# Mutating a minibinder against a Chitinilyticum DUF1828 protein

The target is the DUF1828 domain-containing protein from Chitinilyticum.

Target sequence: MHNDIELIFSPLQQKYTENDQTVEVCIYRLPDSGWTLEVVDQYNNSTIFDGEFESDQDAFDLFLSEIREQGIESFIGLAPGVVVH

Starting binder sequence: QISPAAKEAISKLKSALDLLIAILNGEADDMSEEEKEEAYKYIEEVMQSVMKVIGEFSEEEKEEVKKYRHLLIVLLLQNVNLGYGFNVRRAR

Backbone model:
Amino acid sequence: MHNDIELIFSPLQQKYTENDQTVEVCIYRLPDSGWTLEVVDQYNNSTIFDGEFESDQDAFDLFLSEIREQGIESFIGLAPGVVVH
Amino acid sequence: QISPAAKEAISKLKSALDLLIAILNGEADDMSEEEKEEAYKYIEEVMQSVMKVIGEFSEEEKEEVKKYRHLLIVLLLQNVNLGYGFNVRRAR
């Protein structure tokens, strides 16, 4: 029964702000799985990293690495109501 | 108190989770592989439709919605490739 499934959240989960842009860094897992890293921008666009992390710190370190290499702007998608053709 | 819009979102996510769990547990043997693929796309569409309106919810409502959404994401990632409505990066 799905009501018995317990989702585990990392204490590293947080809102992260750079250059006046804020994303929500979500780090979570099932008891039998590794950690999942998801980054949600201010417009509720979601970036999910394919694969599992052995530790929550590994997930957060990858997030910081992505910020360093690509900038926070790389996570920011289209504003609500913008049409993509 | 949970608004009607949040109740509807939570109900859709719960129904999507029930469907996904049934497929993964082998309880949907009557479904073809094509029907299973359509179910996965539907589940992704439900999640994306909820995210379009989540900004209108209270923090308490958001947390409840996110709980179900996170469960769906983890289960889908373990069993299928996400592609519809998500930006997916390789973790490496």

All structures and effects on binding described here are predictions, not measurements.

## 1. L71I

Leu71, on the binder's third helix, rests against target Ile5 and Leu7. With isoleucine there, the mutant ranks better and becomes the working design. Ile71 keeps the same partners, while binder Phe86 loses target Ser46. No new contact explains the gain, but the β-branched shape may fit this hydrophobic patch more neatly.

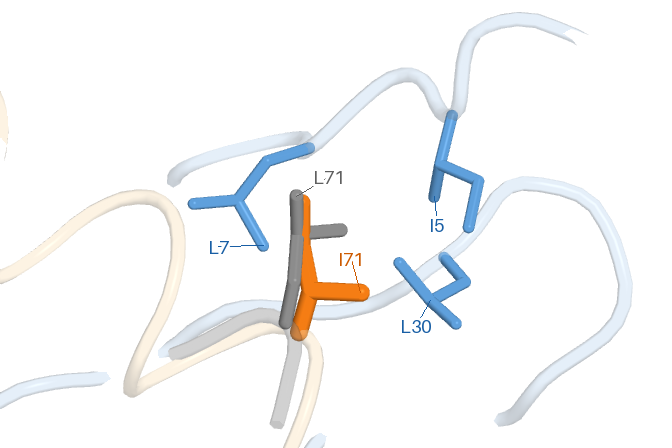
L71I, with the old side chain in gray, the new one in orange, and target Ile5, Leu7 and Leu30 in blue. Dashes in these pictures mark polar contacts in a single prediction; the discussion ignores those that don't recur across predictions.

## 2. I73Y and V74T

Also on helix 3, Ile73 lies against target Ile48, and Val74 against target Tyr28 and Leu30. The double mutant ranks far worse. Tyr73 keeps Ile48 and reaches target Glu38, but Thr74 loses Tyr28, and binder Phe86 comes off Ile48. The tyrosine may crowd its neighbors, or threonine's hydroxyl may be costly to bury where valine has a methyl.

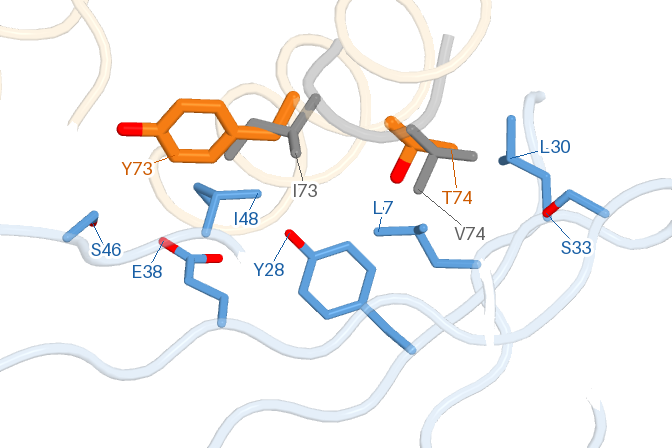
I73Y and V74T among target Leu7, Tyr28, Leu30, Ser33, Glu38, Ser46 and Ile48.

## 3. K66R and I71L

Lys66 on helix 3 forms a salt bridge with target Glu24, and Ile71 covers target Ile5 and Leu7. This pair of mutations ranks worse. Arg66 only grazes Glu24, while Leu71 retains both partners. Undoing the earlier improvement at position 71 could be explanation enough, though the lost salt bridge may contribute.

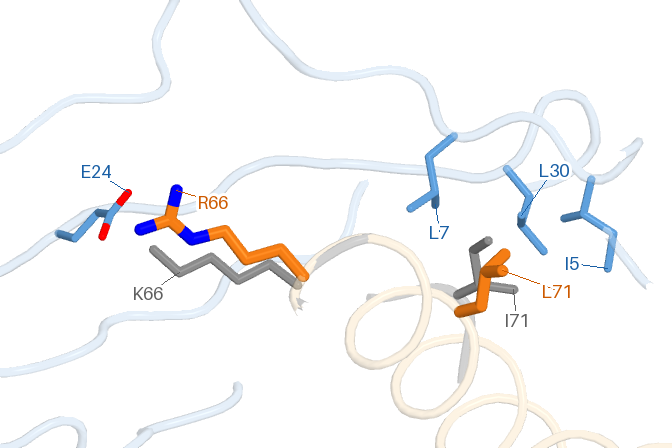
K66R and I71L with target Ile5, Leu7, Glu24 and Leu30.

## 4. V74T and L75G

Binder Val74 and Leu75 both contact target Leu30, and the valine also meets target Tyr28. Changed together, they give a mutant that ranks far worse. It cannot be placed reliably on the target, so there are no new contacts to read. Glycine removes a hydrophobic side chain and tends to destabilize helices, which plausibly compounds the added polarity at 74.

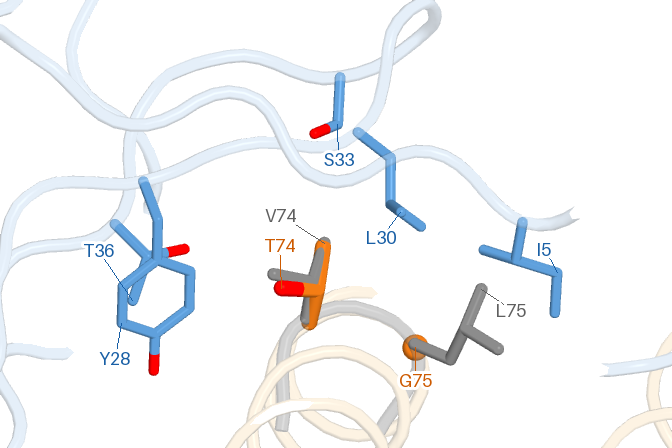
V74T and L75G with target Ile5, Tyr28, Leu30, Ser33 and Thr36.

## 5. I71N and L77V

Binder Ile71 sits on target Ile5 and Leu7, while Leu77, further along the helix, contacts target Ile48. The result ranks worse. Asn71 merely brushes target Ile5, Leu7 and Leu30, and Val77 meets target Gly51 in place of Ile48. A polar amide on a greasy patch is a likely cost, although the two mutations are not separated.

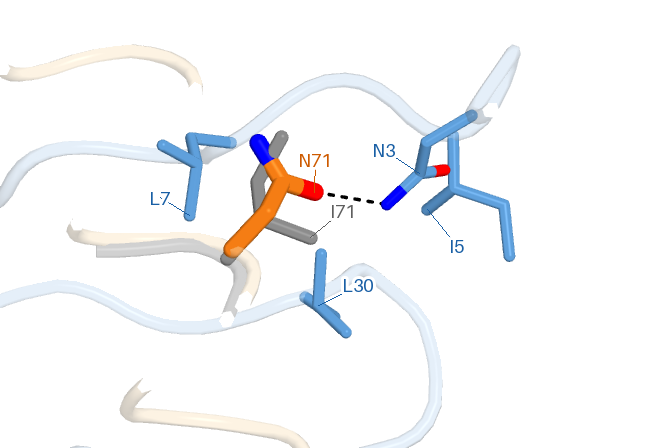
I71N beside target Asn3, Ile5, Leu7 and Leu30.

## 6. E33D

Glu33, on the binder's second helix, makes no lasting contact with the target. Shortening it to aspartate leaves the ranking essentially unchanged. Asp33 keeps the charge and likewise finds no partner, so the interface probably never notices. The working design still carries only L71I.

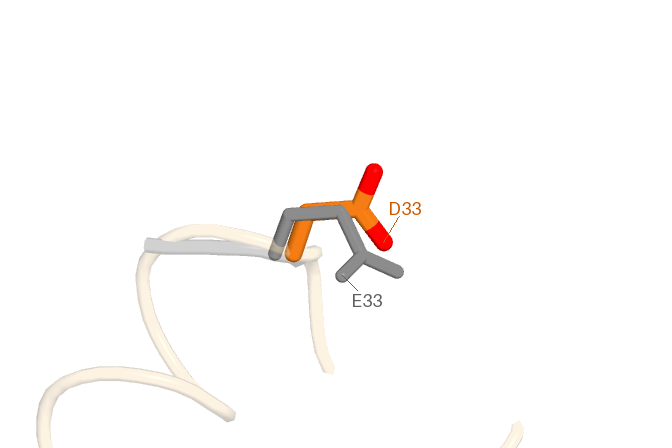
E33D, with no target residue near enough to draw.

## 7. H70R and R90P

His70 on helix 3 lies against target Leu7, Phe9 and Tyr28. Arg90, in the binder's C-terminal strand, skims target Phe49 and Asp50. This mutant ranks better, and both mutations are carried forward.

Arg70 keeps Leu7 and Tyr28, trades Phe9 for target Cys26, and forms a salt bridge with target Glu38. Arginine seems well matched here, with an aliphatic stem for the nonpolar surface and a charged tip for the acid. Pro90 touches the target only lightly but may stiffen the tail. Either mutation, or both, could supply the gain.

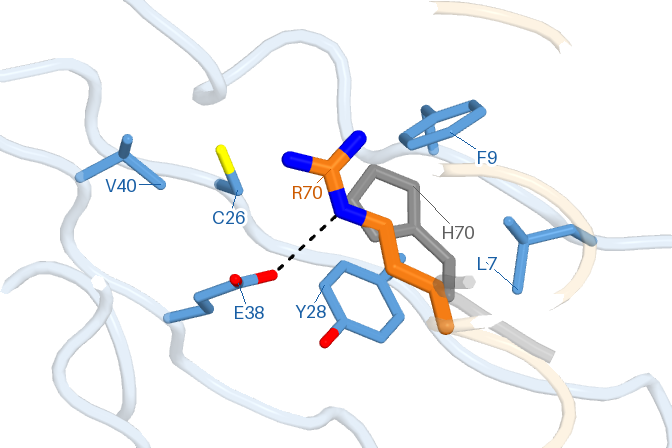
H70R among target Leu7, Phe9, Cys26, Tyr28, Glu38 and Val40.

## 8. A91I

Ala91, just past the binder's strand, contacts target Phe49, Gly51 and Phe53 and makes a main-chain hydrogen bond to target Asp50. Isoleucine ranks about the same and is not adopted. It adds packing against Asp50 and target Leu62 but loses the hydrogen bond, so the changes may cancel.

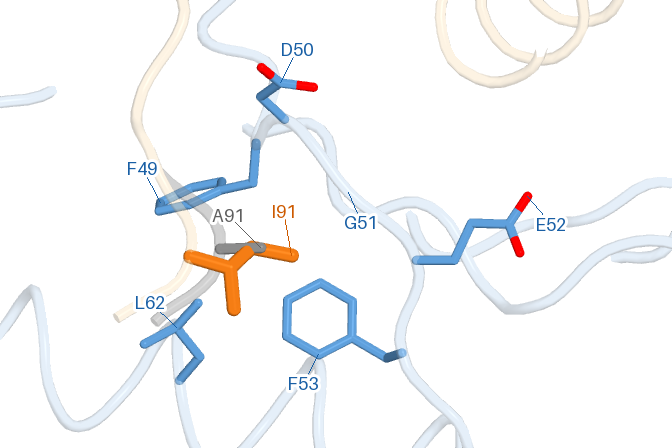
A91I beside target Phe49 through Phe53 and Leu62.

## 9. I73V and A91F

Binder Ile73, on target Ile48, is trimmed, while Ala91, against target Phe49, Gly51 and Phe53, gains a ring. The combination ranks worse. Val73 still reaches Ile48. Phe91 spreads to target Glu52 and Leu62 but gives up Phe49 and the main-chain bond to target Asp50. The ring may displace the tail, or valine may cover Ile48 less fully.

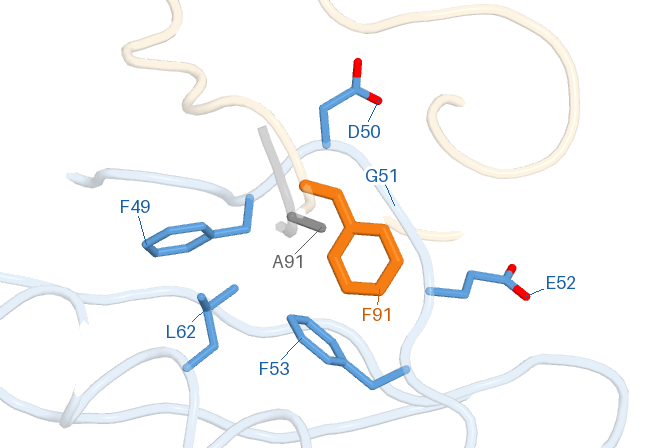
A91F with target Phe49 through Phe53 and Leu62.

## 10. K62N and R70F

Lys62 on helix 3 has no regular partner, whereas Arg70 contacts target Leu7, Cys26 and Tyr28 and pairs with target Glu38. The mutant ranks worse than the working design. Asn62 stays unengaged, and Phe70 lies on target Leu7, Phe9 and Tyr28, as histidine does. Losing the salt bridge is the likeliest cause, suggesting that this position benefits from charge as well as packing.

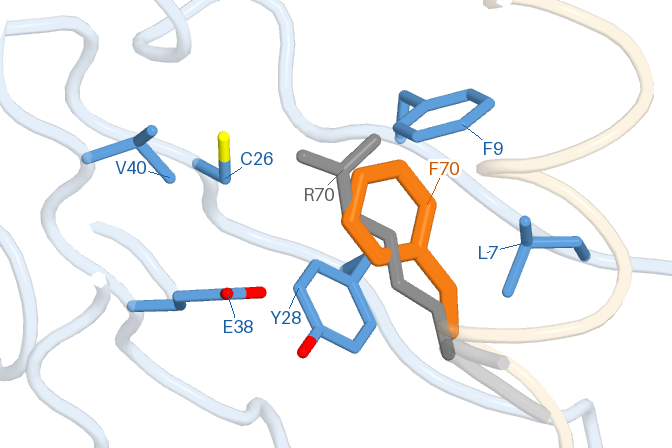
R70F among target Leu7, Phe9, Cys26, Tyr28, Glu38 and Val40.

## 11. Q48H and L77I

Binder Gln48, on helix 2, does not engage the target, and Leu77 now leans on target Asp50. The pair ranks better and joins the working design. His48 also lacks a partner, while Ile77 settles against target Gly51. Nearby, binder Gln78 gains a hydrogen bond to the backbone of target Asp32 and contact with Ser33, and binder Leu82 picks up Asp50.

Contacts from binder Leu17 to target His2 and from Arg70 to target Cys26 disappear. Repacking around the end of helix 3 plausibly outweighs those losses, though a contribution from His48 cannot be excluded.

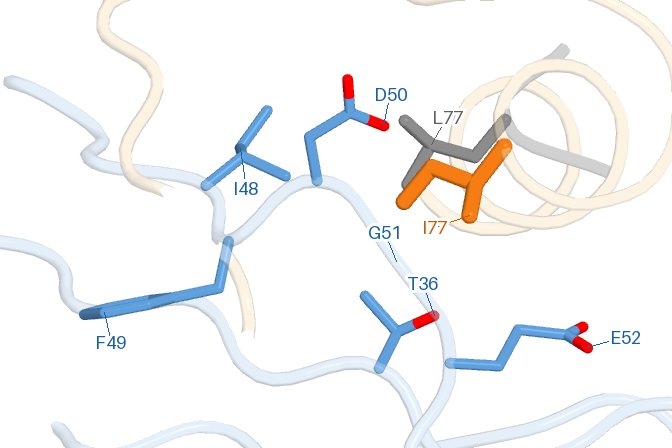
L77I with target Thr36 and Ile48 through Glu52.

## 12. V74I and A91I

Binder Val74 sits on target Tyr28 and Leu30, and Ala91 on target Phe49, Gly51 and Phe53. With both enlarged, the design ranks worse. Ile74 adds target Arg29, and Ile91 adds target Asp50 and Leu62, but binder Gln78 leaves target Asp32 and Ser33 and hydrogen-bonds to Glu52. Since A91I alone is neutral in the earlier background, suspicion falls on the extra bulk at 74.

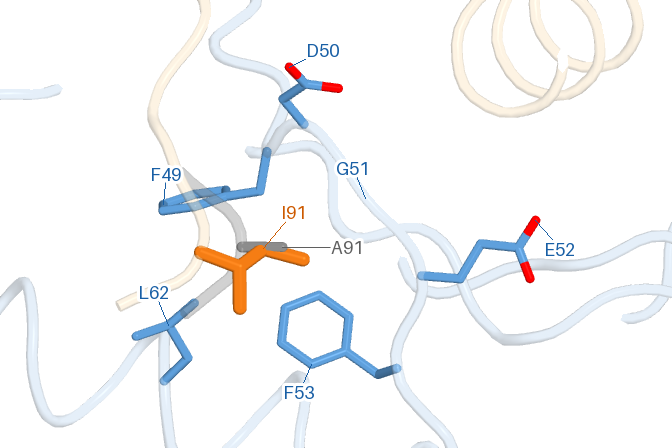
A91I against target Phe49 through Phe53 and Leu62.

## 13. P90V

Binder Pro90 makes only glancing contact with target Phe49 and Leu62. Valine in its place ranks worse. Val90 has no consistent partner, and other contacts lapse: binder Ala91 leaves target Phe49, Leu82 leaves target Asp50, and Gln78 leaves target Glu52. Proline's value is therefore probably conformational, its ring restricting the backbone so that the tail stays in place.

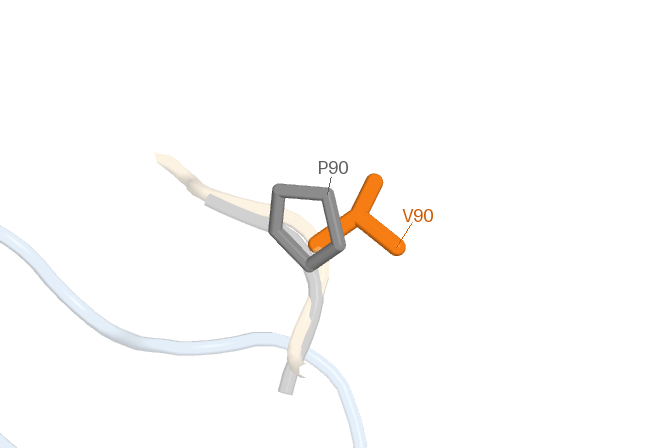
P90V, with no target residue close enough to show.

## 14. K66L

In the working design, Lys66 no longer pairs with target Glu24 and just grazes target Asn44. The leucine mutant ranks about level and is not kept. Leu66 makes no persistent contact, suggesting that the charge here now contributes little.

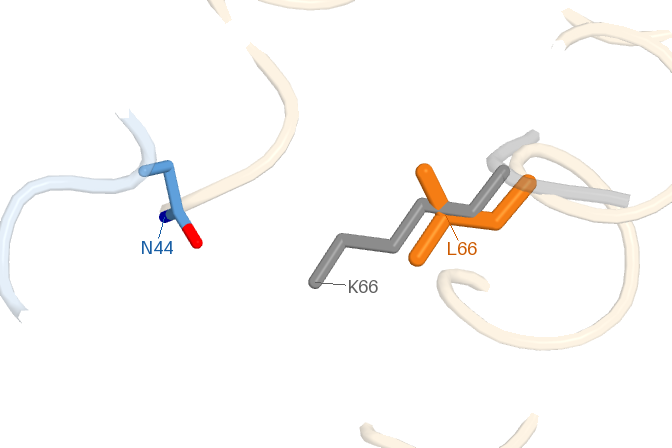
K66L near target Asn44.

## 15. I2F and A91I

Ile2, in the binder's N-terminal loop, has no stable target partner, while Ala91 meets target Phe49, Gly51 and Phe53. The ranking hardly moves, and neither mutation is retained. Phe2 remains uninvolved. Ile91 again adds target Asp50 and Leu62, as binder Leu82 loses Asp50. Extra contact at 91 apparently brings no net benefit.

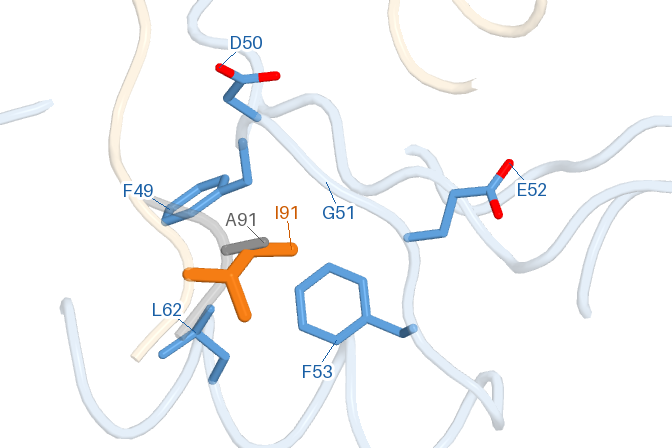
A91I alongside target Phe49 through Phe53 and Leu62.

## 16. R69K and V74Q

On helix 3, Arg69 forms a salt bridge with target Glu38, and Val74 rests on target Tyr28 and Leu30. This mutant ranks far worse. Lys69 preserves its salt bridge, but binder Arg70 loses its own to Glu38.

Gln74 hydrogen-bonds to target Thr36 and the backbones of Leu30 and Gly34, while binder Gln78 lets go of target Asp32. The new bonds may not repay the cost of stripping water from a larger, polar side chain, and the disturbed pairing at Glu38 may add to the penalty.

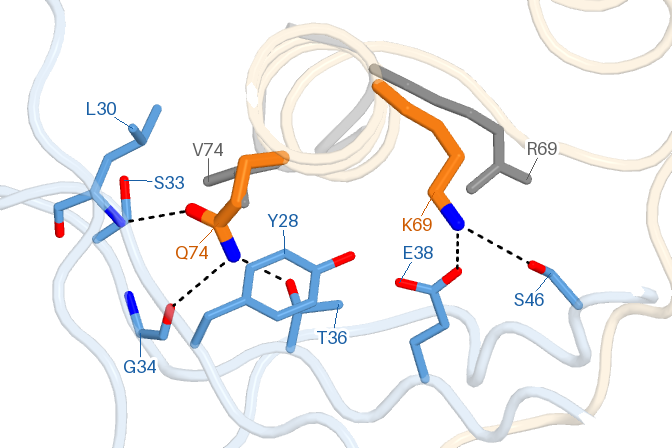
R69K and V74Q with target Tyr28, Leu30, Ser33, Gly34, Thr36, Glu38 and Ser46.

## 17. V74I and N79Q

Binder Val74, against target Tyr28 and Leu30, grows by one carbon, as does Asn79, a helix 3 residue with no settled partner. Together they rank far worse. Gln79 stays uninvolved and Ile74 reaches target Arg29. Meanwhile, binder Ile71, Ile77 and Gln78 lose target Leu30, Gly51 and Asp32, respectively. The isoleucine may wedge the helix out of its seat, though N79Q could share the blame.

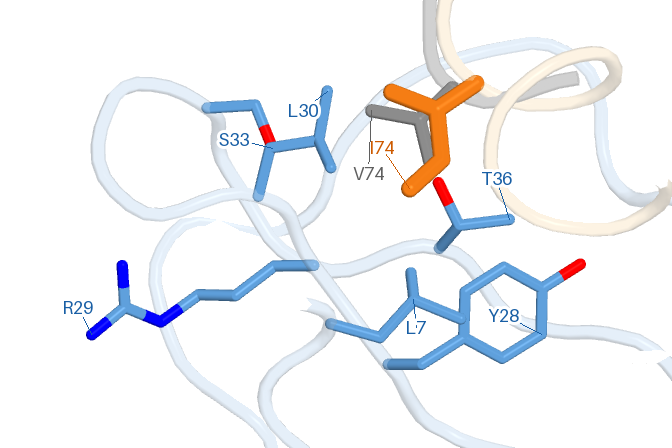
V74I among target Leu7, Tyr28, Arg29, Leu30, Ser33 and Thr36.

## 18. D18E and F86Y

Asp18 on helix 1 brushes target Met1 and His2, and Phe86, in the loop before the binder's strand, contacts target Ile48. The mutant ranks about the same, so the working design stands. Neither new residue holds a contact, and binder Val88 loses target Asp50. Gains elsewhere may compensate: binder Met51 and Ile54 meet target Asn44, and Arg69 hydrogen-bonds to target Ser46.

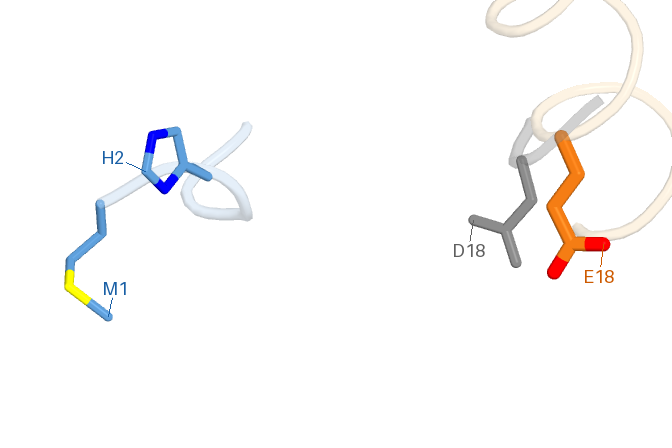
D18E near target Met1 and His2.

## 19. I71L and Q78L

Binder Ile71 now spans target Ile5, Leu7 and Leu30. Gln78 contacts target Ser33 and Glu52 and hydrogen-bonds to the Asp32 backbone. With leucine at both positions, the design ranks worse and is set aside. Leu71 loses Leu30, as does binder Leu75. Leu78 keeps Ser33 and Glu52, but its side chain cannot make the hydrogen bond. Either loss could account for the drop.

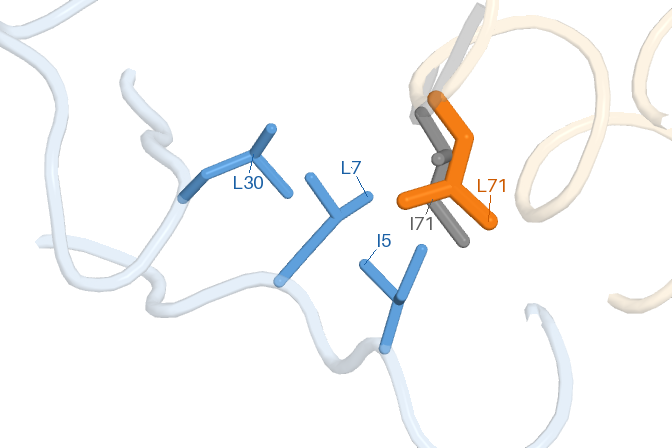
I71L beside target Ile5, Leu7 and Leu30.

## The final design

The best design overall is mutant 11, carrying Q48H, H70R, L71I, L77I and R90P. It ranks far better than the starting binder, and its interface is predicted with confidence.

Final sequence: QISPAAKEAISKLKSALDLLIAILNGEADDMSEEEKEEAYKYIEEVMHSVMKVIGEFSEEEKEEVKKYRRILIVLLIQNVNLGYGFNVRPAR

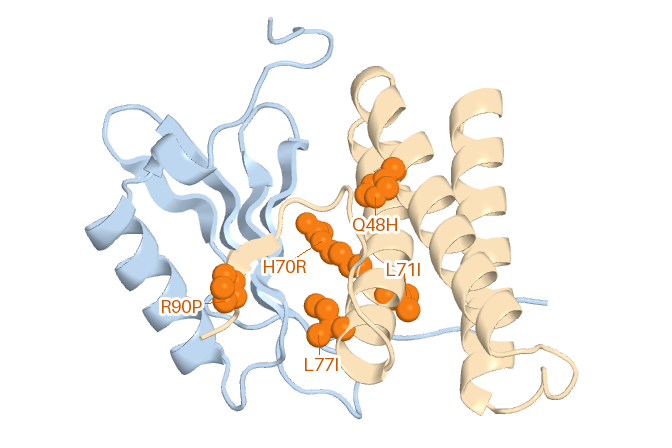
The final complex, with the target in pale blue, the binder in pale orange, and side chains that differ from the start as orange spheres.

## What this target wants from a binder

The predictions favor an interface carried by helix 3 and the C-terminal strand. On the helix, they favor arginines at 69 and 70 facing target Glu38, isoleucine over leucine at 71 against target Ile5 and Leu7, and a compact valine at 74 on target Tyr28 and Leu30. The best model also has aliphatic residues at 73, 75 and 77 and a hydrogen-bond donor at 78, though none of these is tested alone.

Beyond the helix, binder Leu82 and Phe86 cover target Ile48, and Asn87 and Arg89 pair with the target's strand through main-chain hydrogen bonds. Arg89 also bridges to target Glu66. Positions 82, 87 and 89 are never varied, so their importance is inferred from the structure. Proline is favored over valine at 90, and alanine suffices at 91.

Above all, the predictions argue against a larger or more polar residue at 74: every such mutant ranks worse or far worse, albeit always with a second mutation. They also caution against glycine within the contact helix, a polar residue at 71 and loss of the charge at 70. A close fit of the helix appears to matter more than additional contacts.